# Editing a minibinder against a Bacteroidales helix-turn-helix protein

The target was a helix-turn-helix domain-containing protein from Bacteroidales.

Target sequence: EAWLEWSRNIALSLVEYMESNGLNRNGLAERLGGSPQYISKILSGKVNFSFKSIAELEQKLNIKLLDVLELA

Starting binder: EKFPKKEKKFSKRILKLLSRLKKKYSKPALDSIKKYYKKFLKKKDYEKAFKLALSFIIAVIDYPEDPKKGEKILEKILKQ

The predicted pose of the binder on its target:
């Protein structure tokens, strides 16, 4: 399903961010103000993100997650 | 046979991450992940390819001093 592809793309982008910034899941949780369990969930590639939550992730991490051309 | 454009871009990103992490785990583990990741892509089993690669990468990031964690994840996924 297309939303699963989008979820996996977001998860991969977050892992790329972690690798580039030397963060493990605990470190990402601290930056997002969440728990390691929350991080494990959003990295599963099976989360139906709202546009609002995507925007919050982009703002908190100063990254681009949503690219309309890449989501097609 | 060519992969869909977005799957080709996605797999390129995963392989790049695996290469950037090669200093943090054994070369045989890296070669094994790349081998099976490519096998799943050829079978068009994109979900298993994703699960294999990303679970291994996350384990390496979380447990940089325990490369066996990533290898155990590989074994578990391949038995499915």
């Amino acid at each position: 399903e297309a939303w699963l592809e989008w979820s996996r793309n977001i998860a991969l982008s977050l892992v790329e961010y972690m690798e580039s910034n030397g963060l493990n899941r605990n470190g990402l949780a601290e930056r997002l103000g969440g728990s390691p369990q929350y991080i494990s969930k959003i990295l599963s590639g099976k989360v139906n993100f709202s546009f609002k939550s995507i925007a919050e992730l982009e703002q908190k991490l100063n990254i681009k997650l949503l690219d309309v051309l890449e989501l097609a | 046979e060519k992969f869909p454009k977005k799957e080709k871009k996605f797999s390129k990103r995963i392989l790049k991450l695996l290469s950037r992490l090669k200093k943090k785990y054994s070369k045989p583990a890296l070669d094994s992940i790349k081998k099976y990741y490519k096998k799943f892509l050829k079978k068009k089993d994109y979900e298993k390819a994703f699960k294999l690669a990303l679970s291994f990468i996350i384990a390496v990031i979380d447990y940089p001093e325990d490369p066996k964690k990533g290898e155990k994840i590989l074994e578990k996924i391949l038995k499915q």

All structures here were computed, so every effect on binding is a prediction rather than a measurement.

1. The first variant changed the binder's Lys9 to Glu and Arg13 to Trp. In the starting design, the initial baseline, Lys9 had no regular partner, while Arg13 touched target Leu12, hydrogen-bonded to Ser13 and formed a salt bridge with Glu16. With these edits, binding was predicted to weaken greatly. No reliable bound arrangement emerged, though losing arginine's charge is a plausible cause.

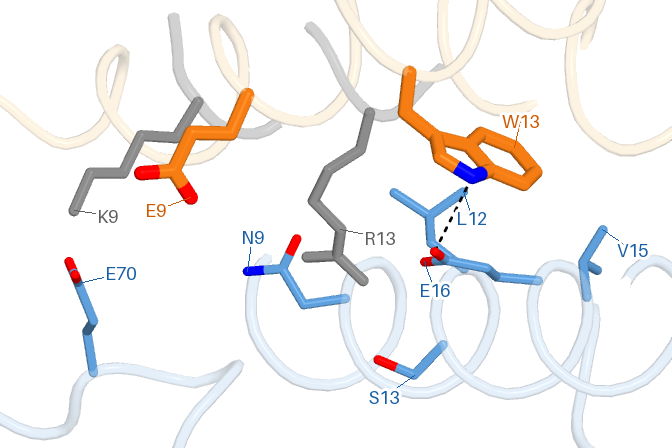
Arg13 to Trp and Lys9 to Glu near target Leu12, Ser13 and Glu16, with old side chains gray, new ones orange and target residues blue. In every panel, a dashed line is a polar contact in that particular model; the text counts only contacts that most of the models share.

2. Binder Glu7, which sat near the like-charged target Glu5, became Arg, and Arg13 became Lys. The prediction: a much worse binder. Arg7 found no lasting partner. Lys13 still touched target Leu12 but lost the bonds to Ser13 and Glu16, suggesting that positive charge alone could not replace arginine's reach and branched hydrogen-bonding tip.

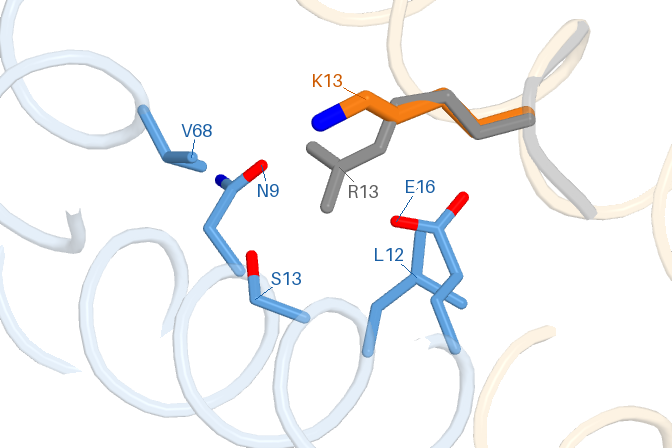
Arg13 to Lys beside target Leu12, Ser13 and Glu16.

3. This variant changed binder Ile58 to Tyr and Asp62 to Ser, both in helix 3. Ile58 had rested against target Val15, Arg25 and Leu43, while Asp62 held Arg25 through a salt bridge and a backbone hydrogen bond. Under these edits, modelled affinity fell sharply. Tyr58 hydrogen-bonded to target Arg25 and Ser40, but Ser62 only grazed Asn24 and Arg25. The new bonds apparently could not offset the lost charge pair.

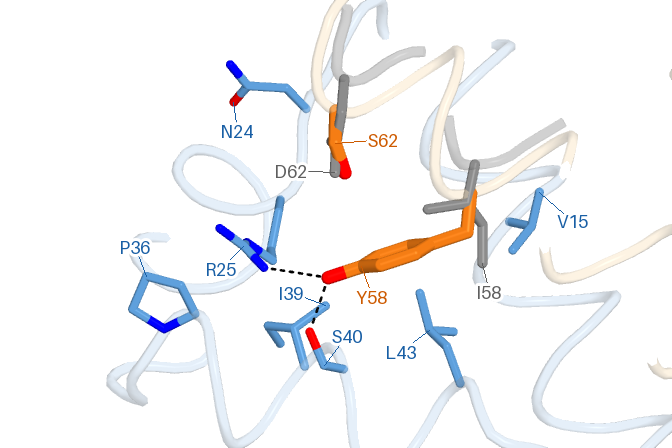
Ile58 to Tyr and Asp62 to Ser around target Arg25, Ser40 and Leu43.

4. Binder Arg13 to Trp was combined with Glu47 to Thr and Phe50 to Tyr. Glu47 had paired with target Arg8, and Phe50 had lain against Arg8, Ser44 and Gly45. With these edits introduced, binding was expected to be far weaker. The complex was too uncertain to interpret, although the loss of Arg13 was again a suspect.

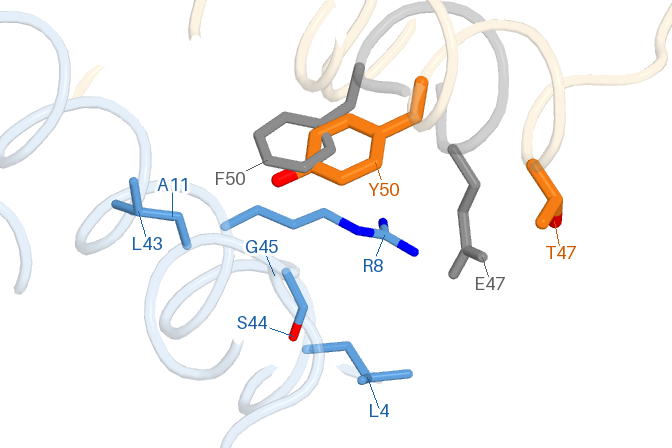
Phe50 to Tyr and Glu47 to Thr near target Arg8, Ser44 and Gly45.

5. The binder edits were Leu17 to Val, Arg20 to Ile and Asp62 to Thr. Leu17 and Arg20 had met target Glu19 from helix 1, and Asp62 had held target Arg25. The computed result: a far worse binder. It could not be placed reliably, perhaps because the salt bridges to Glu19 and Arg25 were removed together.

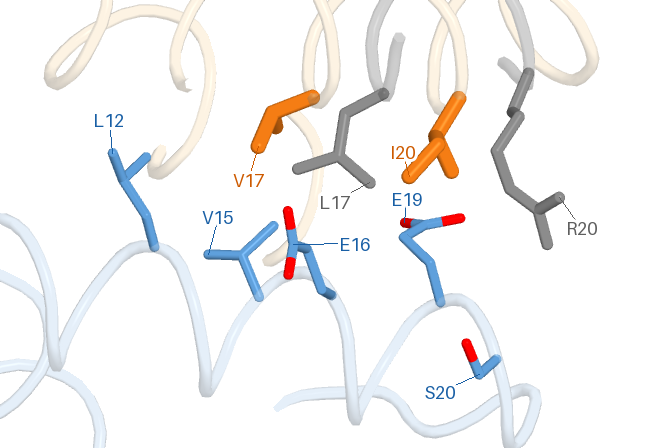
Leu17 to Val and Arg20 to Ile near target Glu16 and Glu19.

6. Next came binder Phe10 to Gln and Leu54 to Trp. Phe10 had covered target Arg8, Asn9 and Leu12, and Leu54 had touched Val15. Predicted affinity moved steeply downward. Gln10 made only a hydrogen bond to target Asn9, while Trp54 reached Ala11, Leu12, Val15 and the backbone of Leu43. Binder Phe50 and Ile58 each lost some contact, so crowding may have compounded the loss of nonpolar surface at position 10.

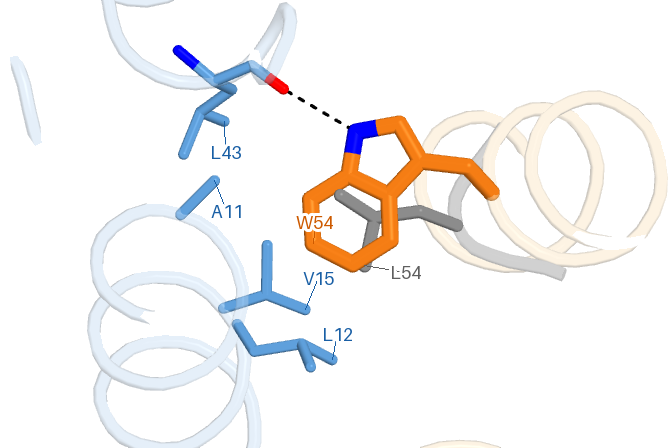
Leu54 to Trp among target Ala11, Leu12, Val15 and Leu43.

7. Binder Arg13 to Met and Leu17 to Arg altered the partners of target Glu16 and Glu19, respectively. With both in place, binding was predicted to weaken greatly. No dependable complex was obtained, but a positive charge one turn along the helix seemed no substitute for Arg13.

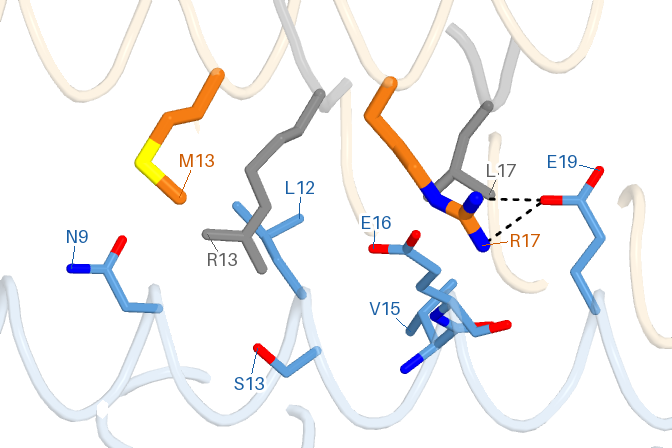
Arg13 to Met and Leu17 to Arg near target Leu12, Glu16 and Glu19.

8. This variant changed binder Ser26 to Pro, in a loop without regular target contact, and Leu54 to Ile, against target Val15. The prediction: a better binder, which became the baseline. Ile54 kept its contact with Val15, binder Ile57 replaced Ile58 against that residue, and binder Glu47 moved from target Arg8 to Lys46. Isoleucine's branching may have reseated helix 3, or proline may have stiffened the loop; the effects were not separated.

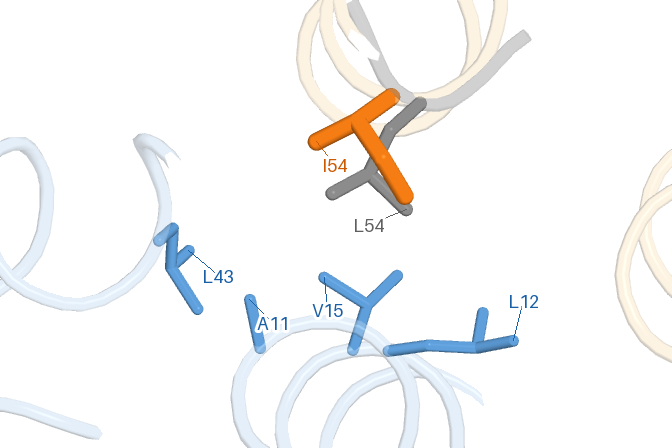
Leu54 to Ile beside target Leu12 and Val15.

9. The binder edits were Lys6 to Tyr, Ile14 to Trp and Asp62 to Gln. Lys6 and Asp62 had formed salt bridges with target Glu5 and Arg25, and Ile14 had touched Leu12. Under these edits, computed affinity moved downward. Tyr6 met target Glu5 and Trp6, and Trp14 stayed on Leu12, but Gln62 only brushed Arg25. The added aromatic surface probably did not repay the lost charge pairs.

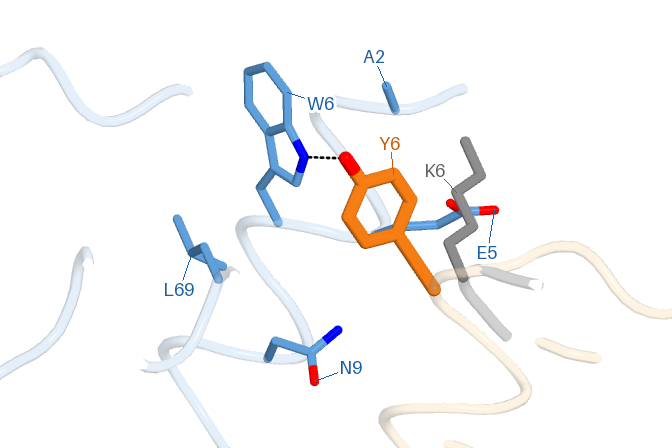
Lys6 to Tyr near target Glu5 and Trp6, with the old binder overlaid on the new pose.

10. Binder Lys6 to Arg and Phe10 to Leu changed the partner of target Glu5 and the ring covering Arg8, Asn9 and Leu12. With these edits, binding was expected to stay about the same, and neither was kept. Arg6 preserved the salt bridge and Leu10 touched the same residues as the ring had, suggesting that a nonaromatic hydrophobic side chain could serve there.

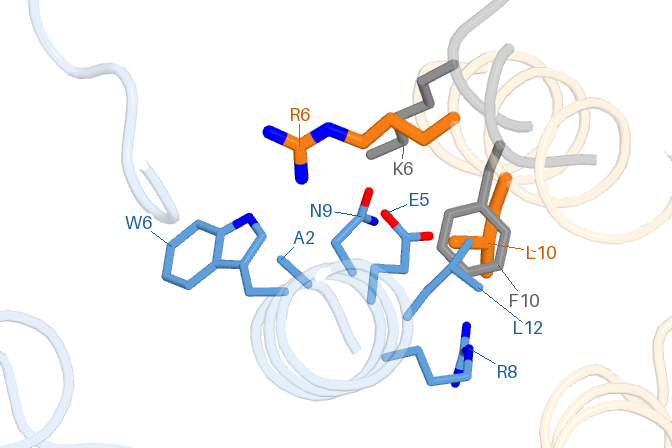
Phe10 to Leu and Lys6 to Arg near target Glu5, Arg8, Asn9 and Leu12.

11. Binder Lys6 to Trp and Asp62 to Gly replaced the charged partners of target Glu5 and Arg25. The modelled result: a much worse binder. Trp6 lay against target Glu5 and Leu71, while Gly62 merely skimmed Asn24. Losing the hold on Arg25 probably mattered, and glycine may also have loosened the helix.

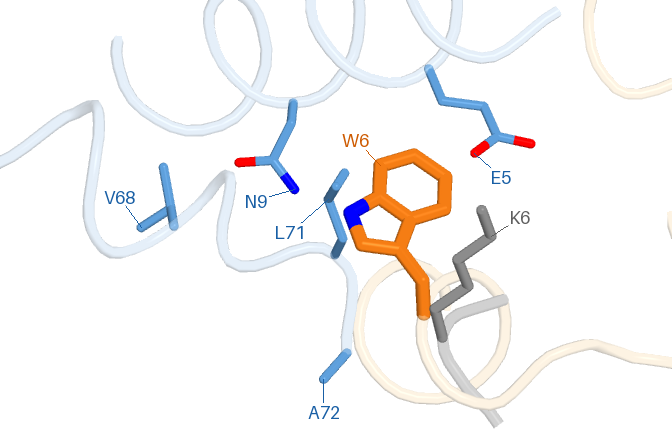
Lys6 to Trp near target Glu5 and Leu71.

12. This variant changed binder Phe50 to Glu and Ile58 to Leu. In the baseline, Phe50 touched target Arg8, Ala11 and Gly45, and Ile58 touched Arg25 and Leu43. Predicted affinity declined. Glu50 formed a salt bridge with Arg8 but left Ala11 and Gly45. Leu58 added target Val15 and Met18, while binder Ile54 and Ile57 lost Val15. Either the missing ring or the rearranged packing could explain the decline.

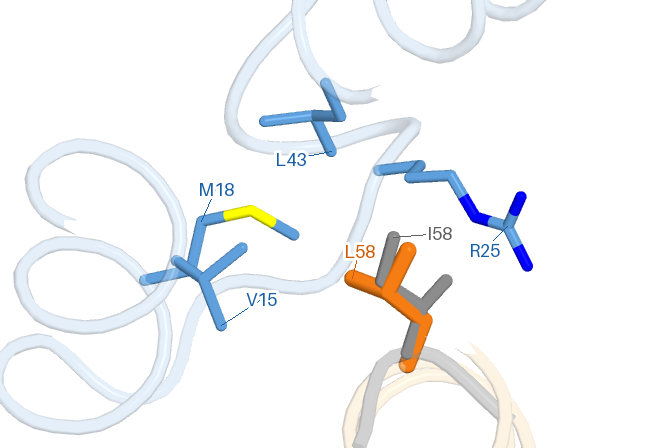
Ile58 to Leu among target Val15, Met18, Arg25 and Leu43.

13. The binder edits were Tyr46 to His and Ile54 to Phe. Tyr46 had just grazed target Arg8, and Ile54 had sat on Val15. With these changes, binding was predicted to weaken. His46 had no lasting contact, and Phe54 spread over target Ala11, Leu12 and Val15 while binder Ile57 lost Val15. Like tryptophan earlier, a ring here may have gained contact at its neighbours' expense.

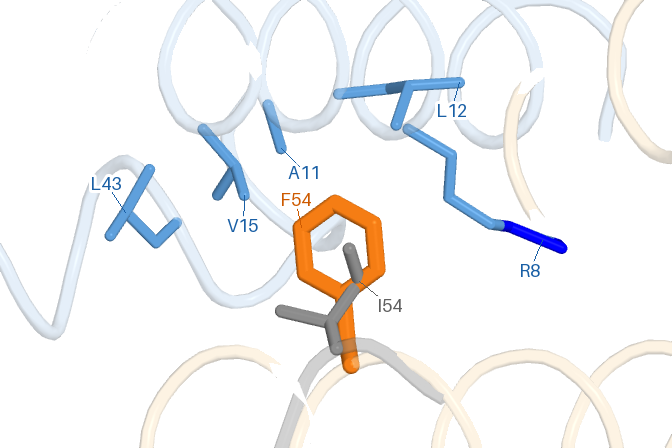
Ile54 to Phe beside target Ala11, Leu12 and Val15.

14. Binder Phe56 to Tyr came with Ile61 to Leu, both in helix 3. Phe56 had no regular target partner, whereas Ile61 touched target Glu19 and Asn24. The prediction: a better binder, and the new baseline. Tyr56 stayed out of the interface and Leu61 settled against target Met18. That hydrophobic pairing is a plausible cause, though an indirect effect of Tyr56 could not be excluded.

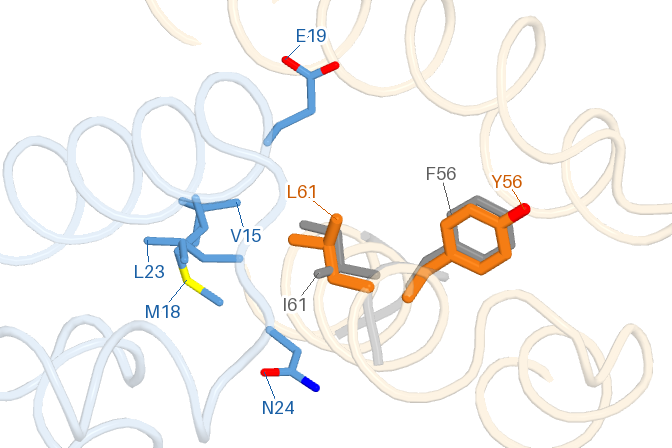
Ile61 to Leu and Phe56 to Tyr, with target Met18, Glu19 and Asn24.

15. Near the binder's N terminus, the edits were Phe3 to Tyr, Lys6 to Arg and Glu7 to Gln. Phe3 had no lasting contact, Lys6 paired with target Glu5, and Glu7 sat close to that same acid. Under these edits, modelled affinity rose, and all three joined the baseline. Arg6 only brushed Glu5, and neither Tyr3 nor Gln7 engaged the target steadily. Relief of charge repulsion may have helped, since no new contact explained the gain.

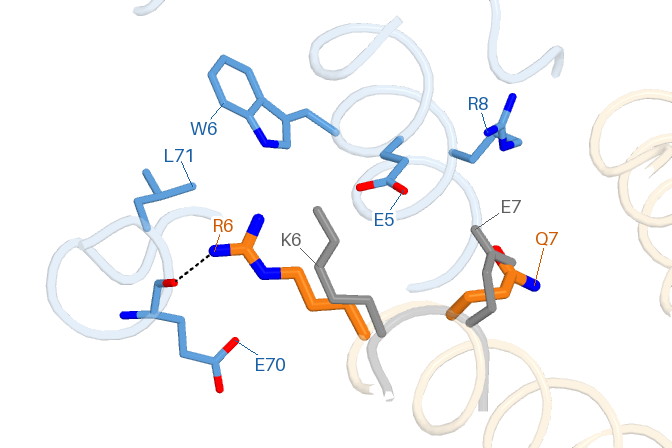
Lys6 to Arg and Glu7 to Gln near target Glu5 and Arg8.

16. This variant changed binder Arg20 to His and Leu61 to Arg. Arg20 had formed a salt bridge with target Glu19, and Leu61 had leaned on Met18 and Glu19. With these edits, binding was expected to weaken, so the baseline stood. Arg61 paired with Glu19 and hydrogen-bonded to the target backbone at Gly22 and Leu23, but left Met18. His20 scarcely reached Glu19, and binder Leu21 lost it. The new polar bonds apparently did not make up for these losses.

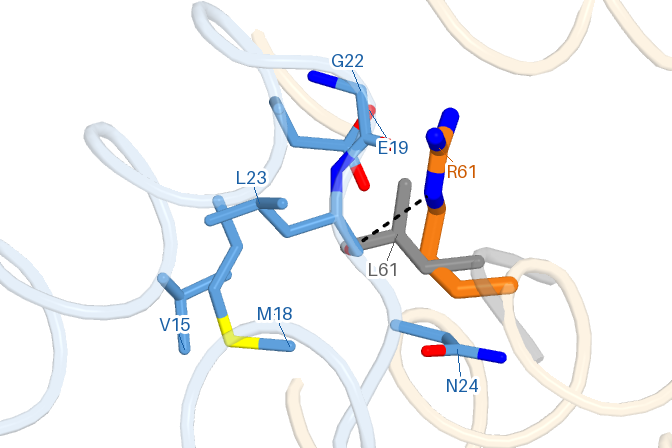
Leu61 to Arg near target Met18, Glu19, Gly22 and Leu23.

The best design was variant 15, predicted to bind far better than the start, with a confidently modelled interface. It carried Phe3 to Tyr, Lys6 to Arg, Glu7 to Gln, Ser26 to Pro, Leu54 to Ile, Phe56 to Tyr and Ile61 to Leu.

Final binder: EKYPKRQKKFSKRILKLLSRLKKKYPKPALDSIKKYYKKFLKKKDYEKAFKLAISYIIAVLDYPEDPKKGEKILEKILKQ

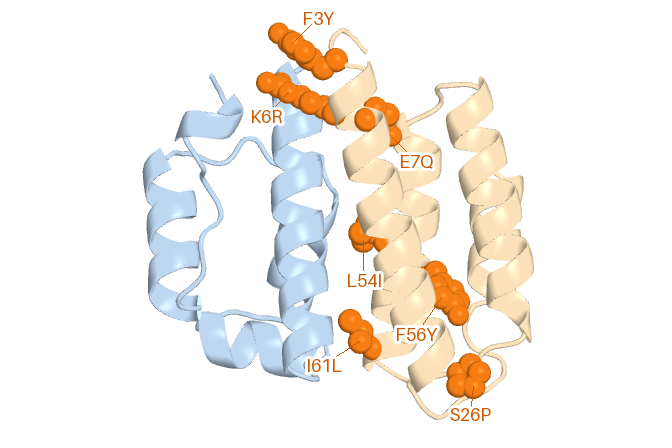
The final complex, with the target pale blue, the binder pale orange and side chains that differ from the start as orange spheres.

For this target, the predictions favored a hydrophobic centre flanked by complementary charges. Binder Arg13 served target Ser13 and Glu16, and binder Asp62 served target Arg25. Every variant replacing either fared worse, although always alongside other edits. Binder Arg20 and Lys24 supplied positive charge at target Glu19, and binder Glu47 paired with target Lys46.

In the centre, the models favored Phe or Leu at binder position 10 and Ile14 over target Leu12, with Phe50 beside target Arg8 and Ala11. Medium-sized aliphatic residues suited binder positions 54, 58 and 61, against target Val15, Leu43 and Met18, respectively. More tentatively, since edits came in groups, the predictions argued against aromatic bulk at position 54, an acid at position 7, and polar or charged replacements at positions 10, 50 and 61, even when these formed new bonds.